The target was a PEP-CTERM protein-sorting domain-containing protein from Methylibium: MNLKSYLVAALAAVALHANAFVGNYTEGSFTYNSGKQFTVADVFNFQLSAPSTLQTTLEITKSSGILGLGLFDADDNRYLGGLLFGGSTGTTATQSFANLSSGNYYYGVLGGFFPKGSYSLQSAATAVPEPAALLLALMGAGGLAVAARRQRKSAQADR

The starting design was a 92-residue minibinder: DDEDLTEEEKADNREFARNFNVDSWFAKLDLAWYLAKGASEEDAEELKNALINRLKYAPRDKLLALLEKAKSAGKEEREFMEEIIKAALARQ

Here is the predicted structure of the unmutated complex.
């Protein structure tokens, strides 16, 4: 068993420990509205079935505080970026995560409110075409055109 | 320190202390480090202050255990965690 992998997995499991919300989604598009709390430490597991861009928005929906979100690759716990902001009710922040491969991911959300507050999370995934598939389609069409021109050239050259 | 708190706040602090889990808070501080590293100085400082203000209500023996557990983190993470934990201890 890889010690690094076990240690990282143990940290993720401990992050889920103390009355944290844990979301499990089969896609990258979803919304979550929290209950009122002083301290936020929530995890949102999800999957991307295709290469995608994520648009991720947090909003403070009650009270005032500090709120942040980090995106992680769930297979190796690599940090992919995040956002951190403070404010009163209605304050929002949005982060875009581009060039994400298909795979497993999670958000970690951390924050605090005084007095008790709440937040919402909106995650929106937009799939992007794979360049290799598009290139193969174009090459296929071009190959047929070239073959047709060779056939006609050969016939003409015989006359 | 506690003289200005409402009864709701005092009850929340007692429940927080009763339910304090060292491993859970180590993971929270690890996430906080990632967030602070990528943030403006102002936002990172606000997050650190929020954590200090919460942790000062942790049982002292558990806060010392958390400080010891921070030694297992990488150098930059450890320094970040120790700063917060020591500040919380100093405010008790």
């Amino acid at each position: 068993m890889n010690l690094k992998s076990y240690l990282v997995a143990a940290l993720a499991a401990v992050a889920l420990h103390a009355n944290a919300f844990v979301g499990n989604y089969t896609e990258g598009s979803f919304t979550y509205n929290s209950g009122k709390q002083f301290t936020v430490a929530d995890v949102f597991n999800f999957q991307l079935s295709a290469p995608s861009t994520l648009q991720t928005t947090l909003e403070i929906t009650k009270s005032s505080g500090i709120l942040g979100l980090g995106l992680f690759d769930a297979d190796d716990n690599r940090y992919l970026g995040g956002l951190l902001f403070g404010g009163s009710t209605g304050t929002t922040a949005t982060q875009s995560f581009a060039n994400l491969s298909s795979g497993n991911y999670y958000y970690g959300v951390l924050g605090g409110f005084f007095p008790k507050g709440s937040y919402s999370l909106q995650s929106a995934a937009t799939a992007v075409p794979e360049p290799a598939a598009l290139l193969l389609a174009l090459m296929g069409a071009g190959g047929l055109a070239v073959a047709a021109r060779r056939q006609r050239k050969s016939a003409q050259a015989d006359r | 320190d506690d003289e200005d708190l409402t009864e709701e706040e005092k009850a929340d602090n007692r429940e927080f202390a009763r339910n304090f889990n060292v491993d859970s808070w180590f993971a929270k501080l690890d996430l906080a480090w990632y967030l602070a590293k990528g943030a403006s100085e102002e936002d990172a400082e606000e997050l650190k202050n929020a954590l200090i203000n919460r942790l000062k209500y942790a049982p002292r023996d558990k806060l010392l255990a958390l400080l010891e557990k921070a030694k297992s983190a990488g150098k930059e993470e450890r320094e970040f965690m120790e700063e917060i934990i020591k500040a919380a201890l100093a405010r008790q």

The site lay mostly on target strands, where glycines sat among hydrophobic residues such as Ile66, Phe72, Tyr79, Leu84 and Leu110. The binder covered it mainly with helices 2 and 3. All structures and binding outcomes here were computed, and nothing was measured.

## Variant 1

According to the structural model, aspartate 23 to tryptophan, leucine 35 to tryptophan and glutamate 46 to histidine together greatly decreased binding. In helix 2, Asp23 had grazed target Val14 and Leu35 had rested on target Gly68, Leu69 and Leu110, while Glu46 in helix 3 had met target Ile66. No reliable pose emerged. Crowding at position 35 was one possible cause.

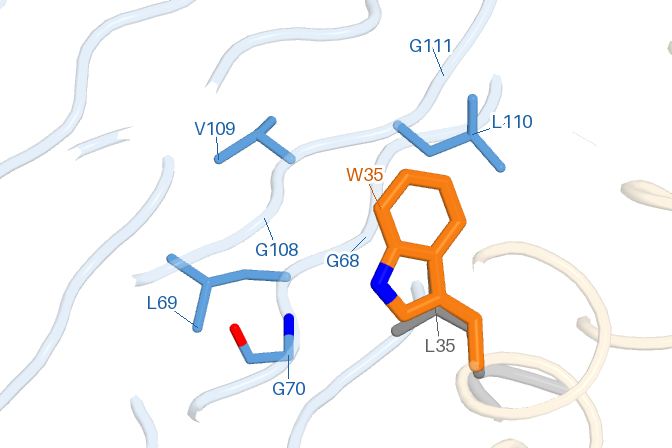
Leucine 35 to tryptophan, overlaid on the earlier pose, with the old side chain gray, the new orange and target residues including Gly68 and Leu110 blue. Dashes in these pictures mark polar contacts in a single prediction; only those that persist from model to model count as bonds in the text.

## Variant 2

With phenylalanine 26 to tryptophan and leucine 31 to serine installed in helix 2, the binder was predicted to be far inferior and could not be placed confidently. Phe26 had lacked steady contact, whereas Leu31 had lain against target Phe72, Gly108 and Leu110, making the small, polar serine the likelier culprit.

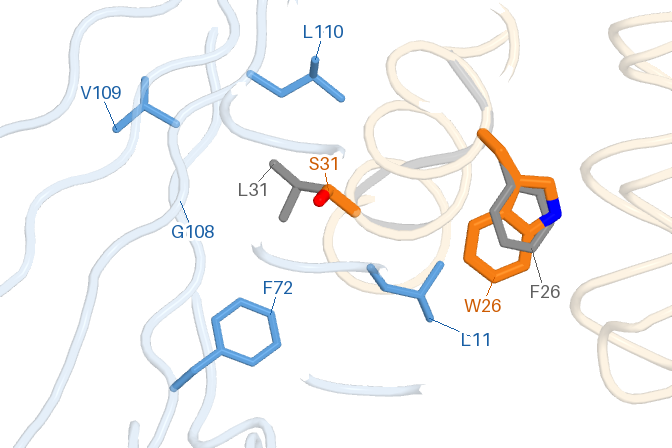
Leucine 31 to serine and phenylalanine 26 to tryptophan, overlaid on the earlier pose near target Phe72 and Leu110.

## Variant 3

For leucine 35 to asparagine with alanine 44 to leucine, predicted binding deteriorated sharply. Ala44 in helix 3 had only brushed target Leu84. Asparagine may have suited Leu35's hydrophobic surroundings poorly, but no dependable pose was available to check.

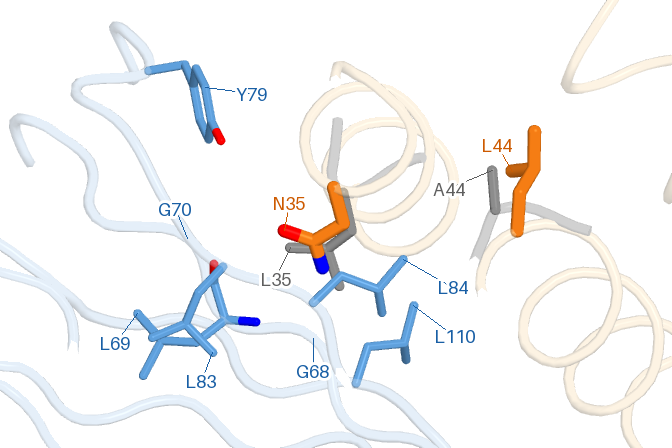
Leucine 35 to asparagine and alanine 44 to leucine, with target Gly68, Leu84 and Leu110.

## Variant 4

Following lysine 28 to isoleucine and aspartate 43 to leucine, the target was predicted to be bound about as well as by the running best. In helix 2, Ile28 kept target Leu110 but traded Ala41 for Val14. In helix 3, Leu43 added target Phe85 to Leu84. The shifted binder gained a hydrogen bond from Ser24 to the target backbone, but Glu46 left target Ile66. Gains and losses perhaps cancelled, and neither mutation was kept.

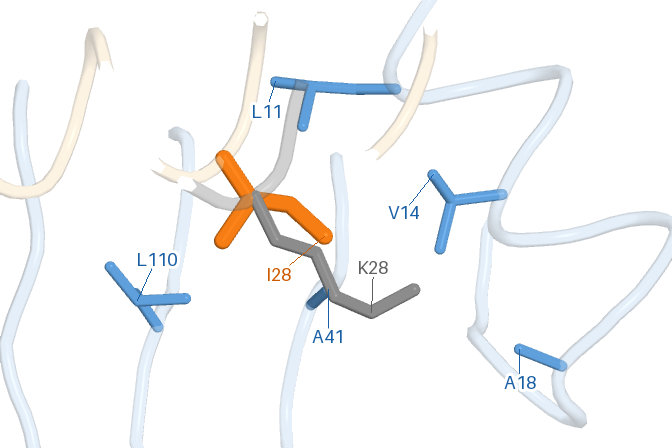
Lysine 28 to isoleucine, with target Val14, Ala41 and Leu110.

## Variant 5

There was reason to expect much weaker binding from aspartate 23 to tryptophan, leucine 31 to methionine and tyrosine 34 to valine. Tyr34 in helix 2 had leaned on target Phe72 and Tyr79, beside binder Leu31. Disturbing both contacts with this aromatic patch might explain the lack of a credible pose, though Trp23 could have contributed.

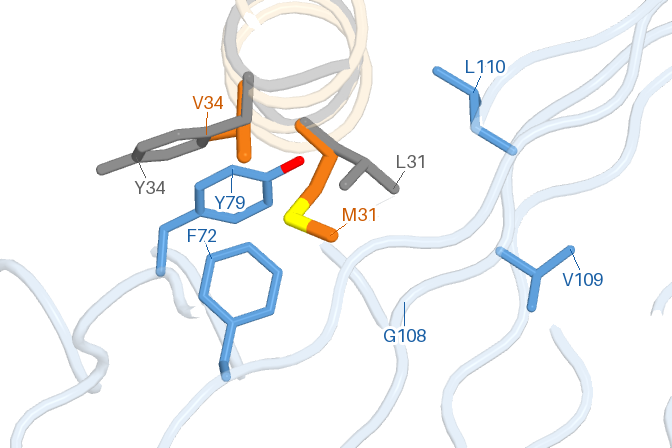
Leucine 31 to methionine and tyrosine 34 to valine, overlaid on the earlier pose near target Phe72 and Tyr79.

## Variant 6

In the model, leucine 31 to alanine alone greatly decreased binding, leaving no trustworthy pose. A methyl group presumably could not cover target Phe72, Gly108 and Leu110, implying a need for hydrophobic bulk. The starting design remained the running best.

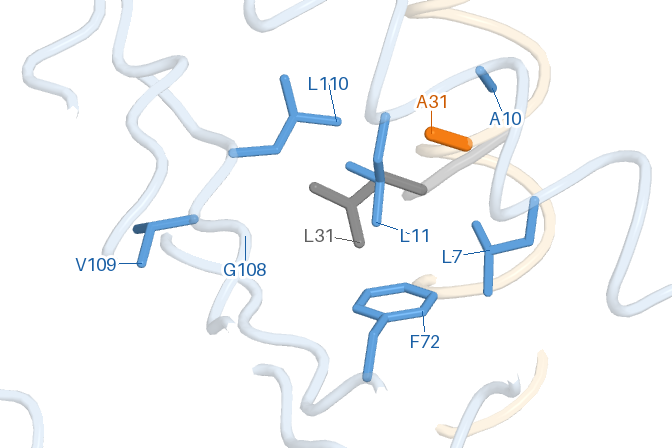
Leucine 31 to alanine, with target Phe72, Gly108 and Leu110.

## Variant 7

With alanine 50 to valine installed, the binder was predicted to be superior. Ala50 in helix 3 had hardly reached target Ile66, whereas valine settled against Ile66 and Gly112, plausibly filling a gap. As the pose shifted, binder Glu8 met target Lys116 and binder Arg54 hydrogen-bonded to target Thr39, although Leu35 left target Leu110. Val50 was carried forward.

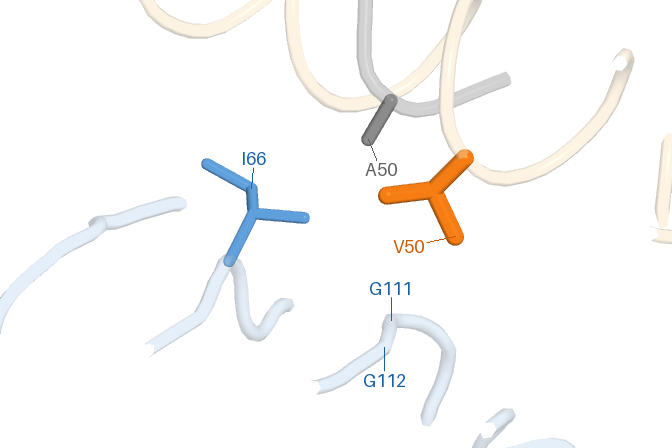
Alanine 50 to valine, with target Ile66, Gly111 and Gly112.

## Variant 8

For the leucine 35 to valine variant, predicted binding deteriorated. Leucine had spanned target Gly68 and Leu84, but valine retained only Leu84 in a shifted pose. Glycine offers no side chain to meet a partner halfway, so valine was probably too short.

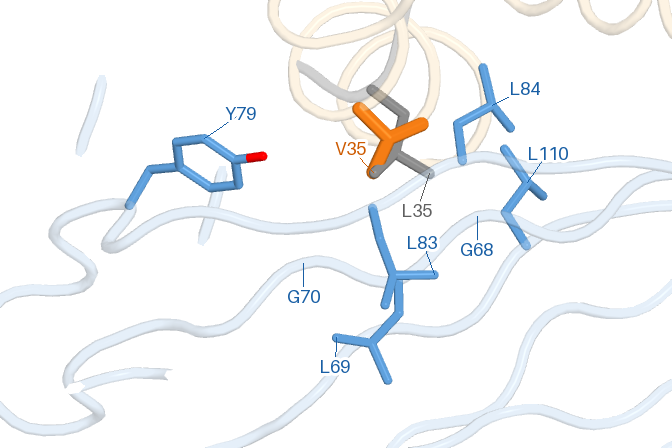
Leucine 35 to valine, with target Gly68 and Leu84.

## Variant 9

Following leucine 31 to phenylalanine and tyrosine 34 to lysine, the target was expected to be bound better than by the running best. Phe31 kept leucine's partners and added target Leu69, Gly70, Tyr79 and Val109, while Lys34 held target Tyr79 but lost Phe72. The pose shifted, bringing binder Glu46 and Val50 against target Phe114. A flat ring plausibly suited the backbone exposed by target Gly70 and Gly108, although neither mutation was tested alone. Both were kept.

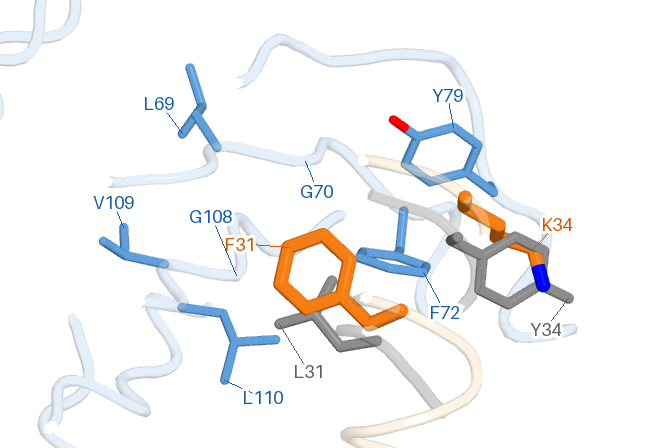
Leucine 31 to phenylalanine and tyrosine 34 to lysine, with target Gly70, Phe72, Tyr79 and Gly108.

## Variant 10

Aspartate 12 to glutamate with valine 50 to alanine was expected to make binding neither stronger nor weaker. In helix 1, position 12 exchanged contact with target Phe38 for a salt bridge to Lys116. Ala50 lost target Phe114 and only skimmed Ile66, Gly111 and Gly112. The charge pair may have offset the lost packing, and neither mutation was adopted.

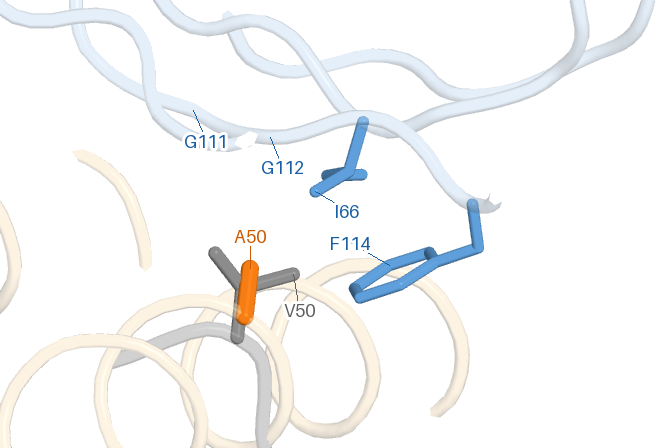
Valine 50 to alanine, with target Ile66, Gly112 and Phe114.

## Variant 11

According to the model, lysine 28 to arginine with phenylalanine 31 to tyrosine decreased binding. Arg28 kept target Ala41 but lost Leu110. In the shifted pose, Tyr31 hydrogen-bonded to the backbone of target Gly70 and Gly108 and reached Leu16, but lost Leu69 and Val109. Those bonds may not have repaid the cost of burying a hydroxyl, though arginine could also have been responsible.

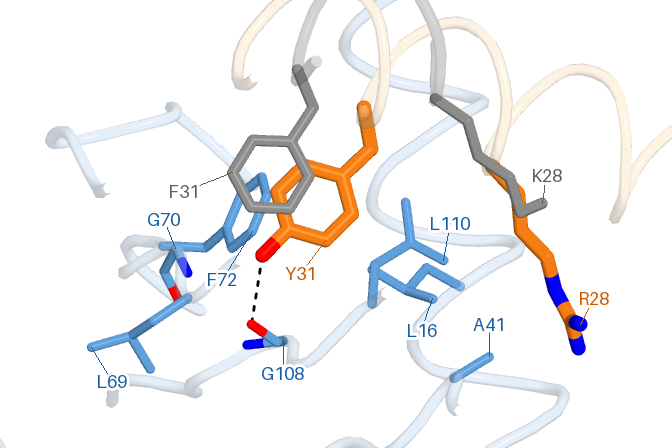
Phenylalanine 31 to tyrosine and lysine 28 to arginine, with target Ala41, Gly70, Gly108 and Leu110.

## Variant 12

With alanine 39 to glycine, aspartate 43 to asparagine and glutamate 46 to methionine installed, the model indicated a superior binder. Loop residue Gly39 largely withdrew from target Leu84, Asn43 added target Phe85 to Ile66 and Leu84, and Met46 kept target Ile66 but lost Phe114. These contacts did not clearly explain the gain, although removing charge beside a hydrophobic surface may have helped. All three were carried forward.

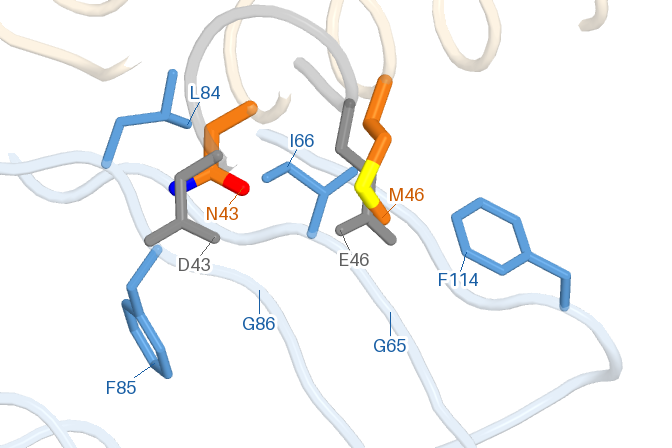
Aspartate 43 to asparagine and glutamate 46 to methionine, with target Ile66, Leu84 and Phe85.

## Variant 13

For alanine 32 to threonine with leucine 47 to phenylalanine, computed binding deteriorated. Position 32 in helix 2 still only grazed target Leu110. Phe47 in helix 3 added target Ile66 and Leu110 to Leu84, but binder Lys28, Leu35 and Val50 lost target Ala41, Leu110 and Gly111, respectively. The ring perhaps gained its contacts at its neighbours' expense.

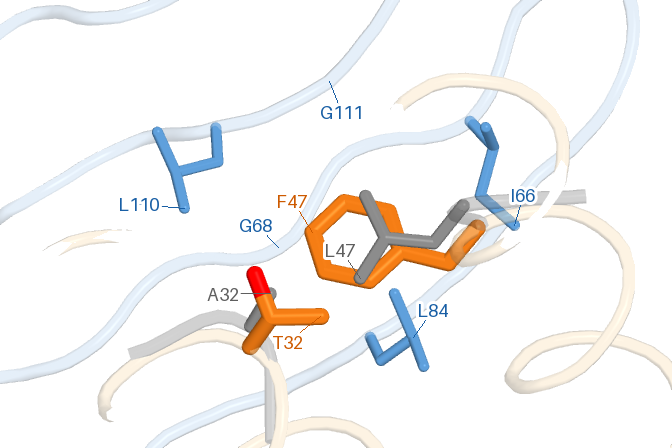
Leucine 47 to phenylalanine and alanine 32 to threonine, with target Ile66, Leu84 and Leu110.

## Variant 14

Following alanine 27 to serine and leucine 47 to lysine, the target was predicted to be bound far worse than by the running best. Ala27 in helix 2 had touched target Ala15 and Leu16, and Leu47 had sat against target Leu84. Burying lysine's charge seemed the likelier problem, but no convincing pose formed.

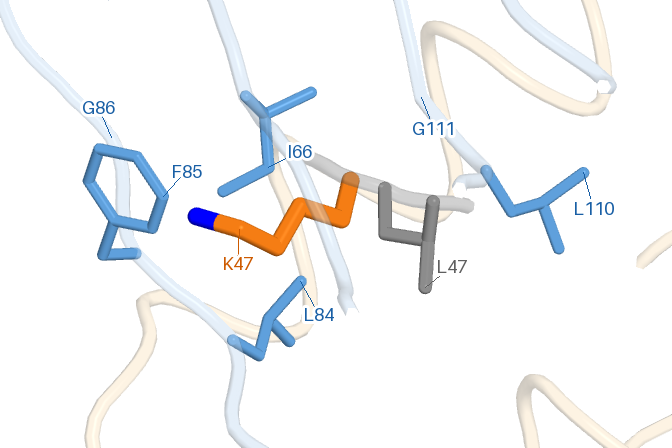
Leucine 47 to lysine, overlaid on the earlier pose near target Ile66, Leu84 and Leu110.

## Variant 15

There was reason to expect that alanine 27 to glycine left binding about the same. Contact with target Ala15 and Leu16 disappeared, as did binder Ser24's hydrogen bond to the Ala15 backbone, suggesting that this target helix contributed little. Ala27 stayed.

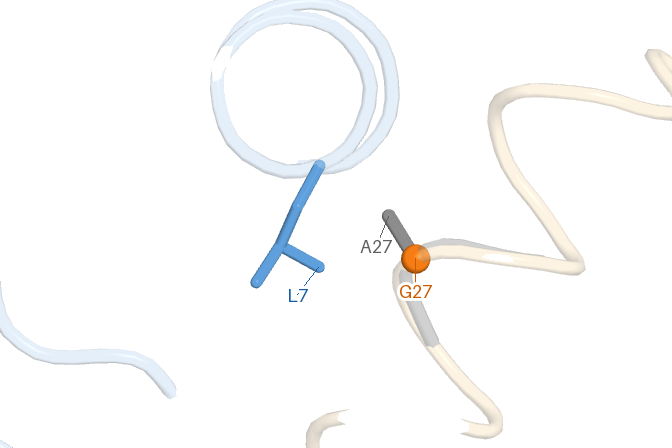
Alanine 27 to glycine near target Leu7, with the old binder overlaid on the new pose.

## Variant 16

According to the model, asparagine 43 to aspartate left binding essentially unaffected. Both side chains met target Ile66, Leu84 and Phe85. The gain in variant 12 therefore probably came from Gly39, Met46 or both. Asn43 was retained.

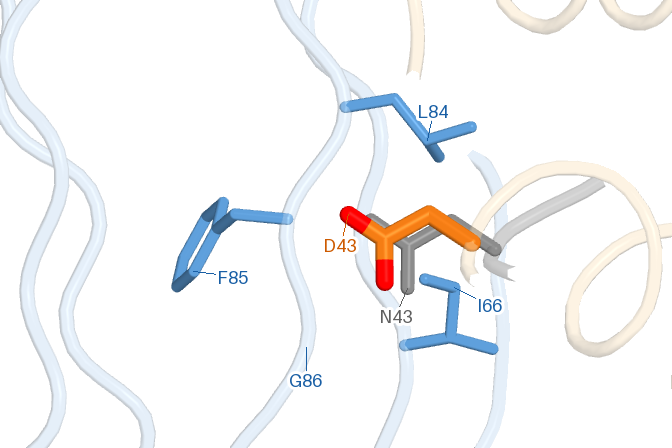
Asparagine 43 to aspartate, with target Ile66, Leu84 and Phe85.

## The overall best

Variant 12 was the overall best, predicted to bind far better than the start. It carried Phe31, Lys34, Gly39, Asn43, Met46 and Val50: DDEDLTEEEKADNREFARNFNVDSWFAKLDFAWKLAKGGSEENAEMLKNVLINRLKYAPRDKLLALLEKAKSAGKEEREFMEEIIKAALARQ

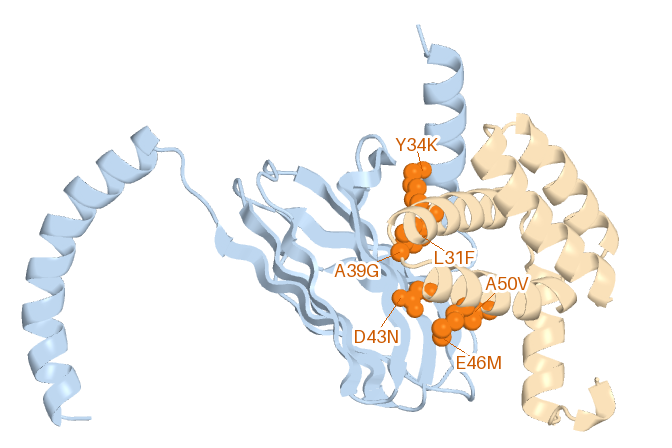
The final complex, with the target pale blue, the binder pale orange and side chains differing from the start as orange spheres.

The predictions favored a closely fitted hydrophobic face built on binder positions 31, 35, 47 and 50. That meant phenylalanine at 31 over target Gly70 and Gly108, leucine at 35 reaching target Gly68, leucine at 47 against target Leu84, and valine at 50 beside target Ile66. Lys34, Gly39 and Met46 were favored only in combinations, while position 43 tolerated either an amide or an acid.

The clearest thing to avoid was shortening position 31 or 35. With less certainty, because other mutations accompanied them, the predictions also disfavored polar or charged residues at 31, 35 and 47, methionine at 31, and aromatic rings at 35 or 47.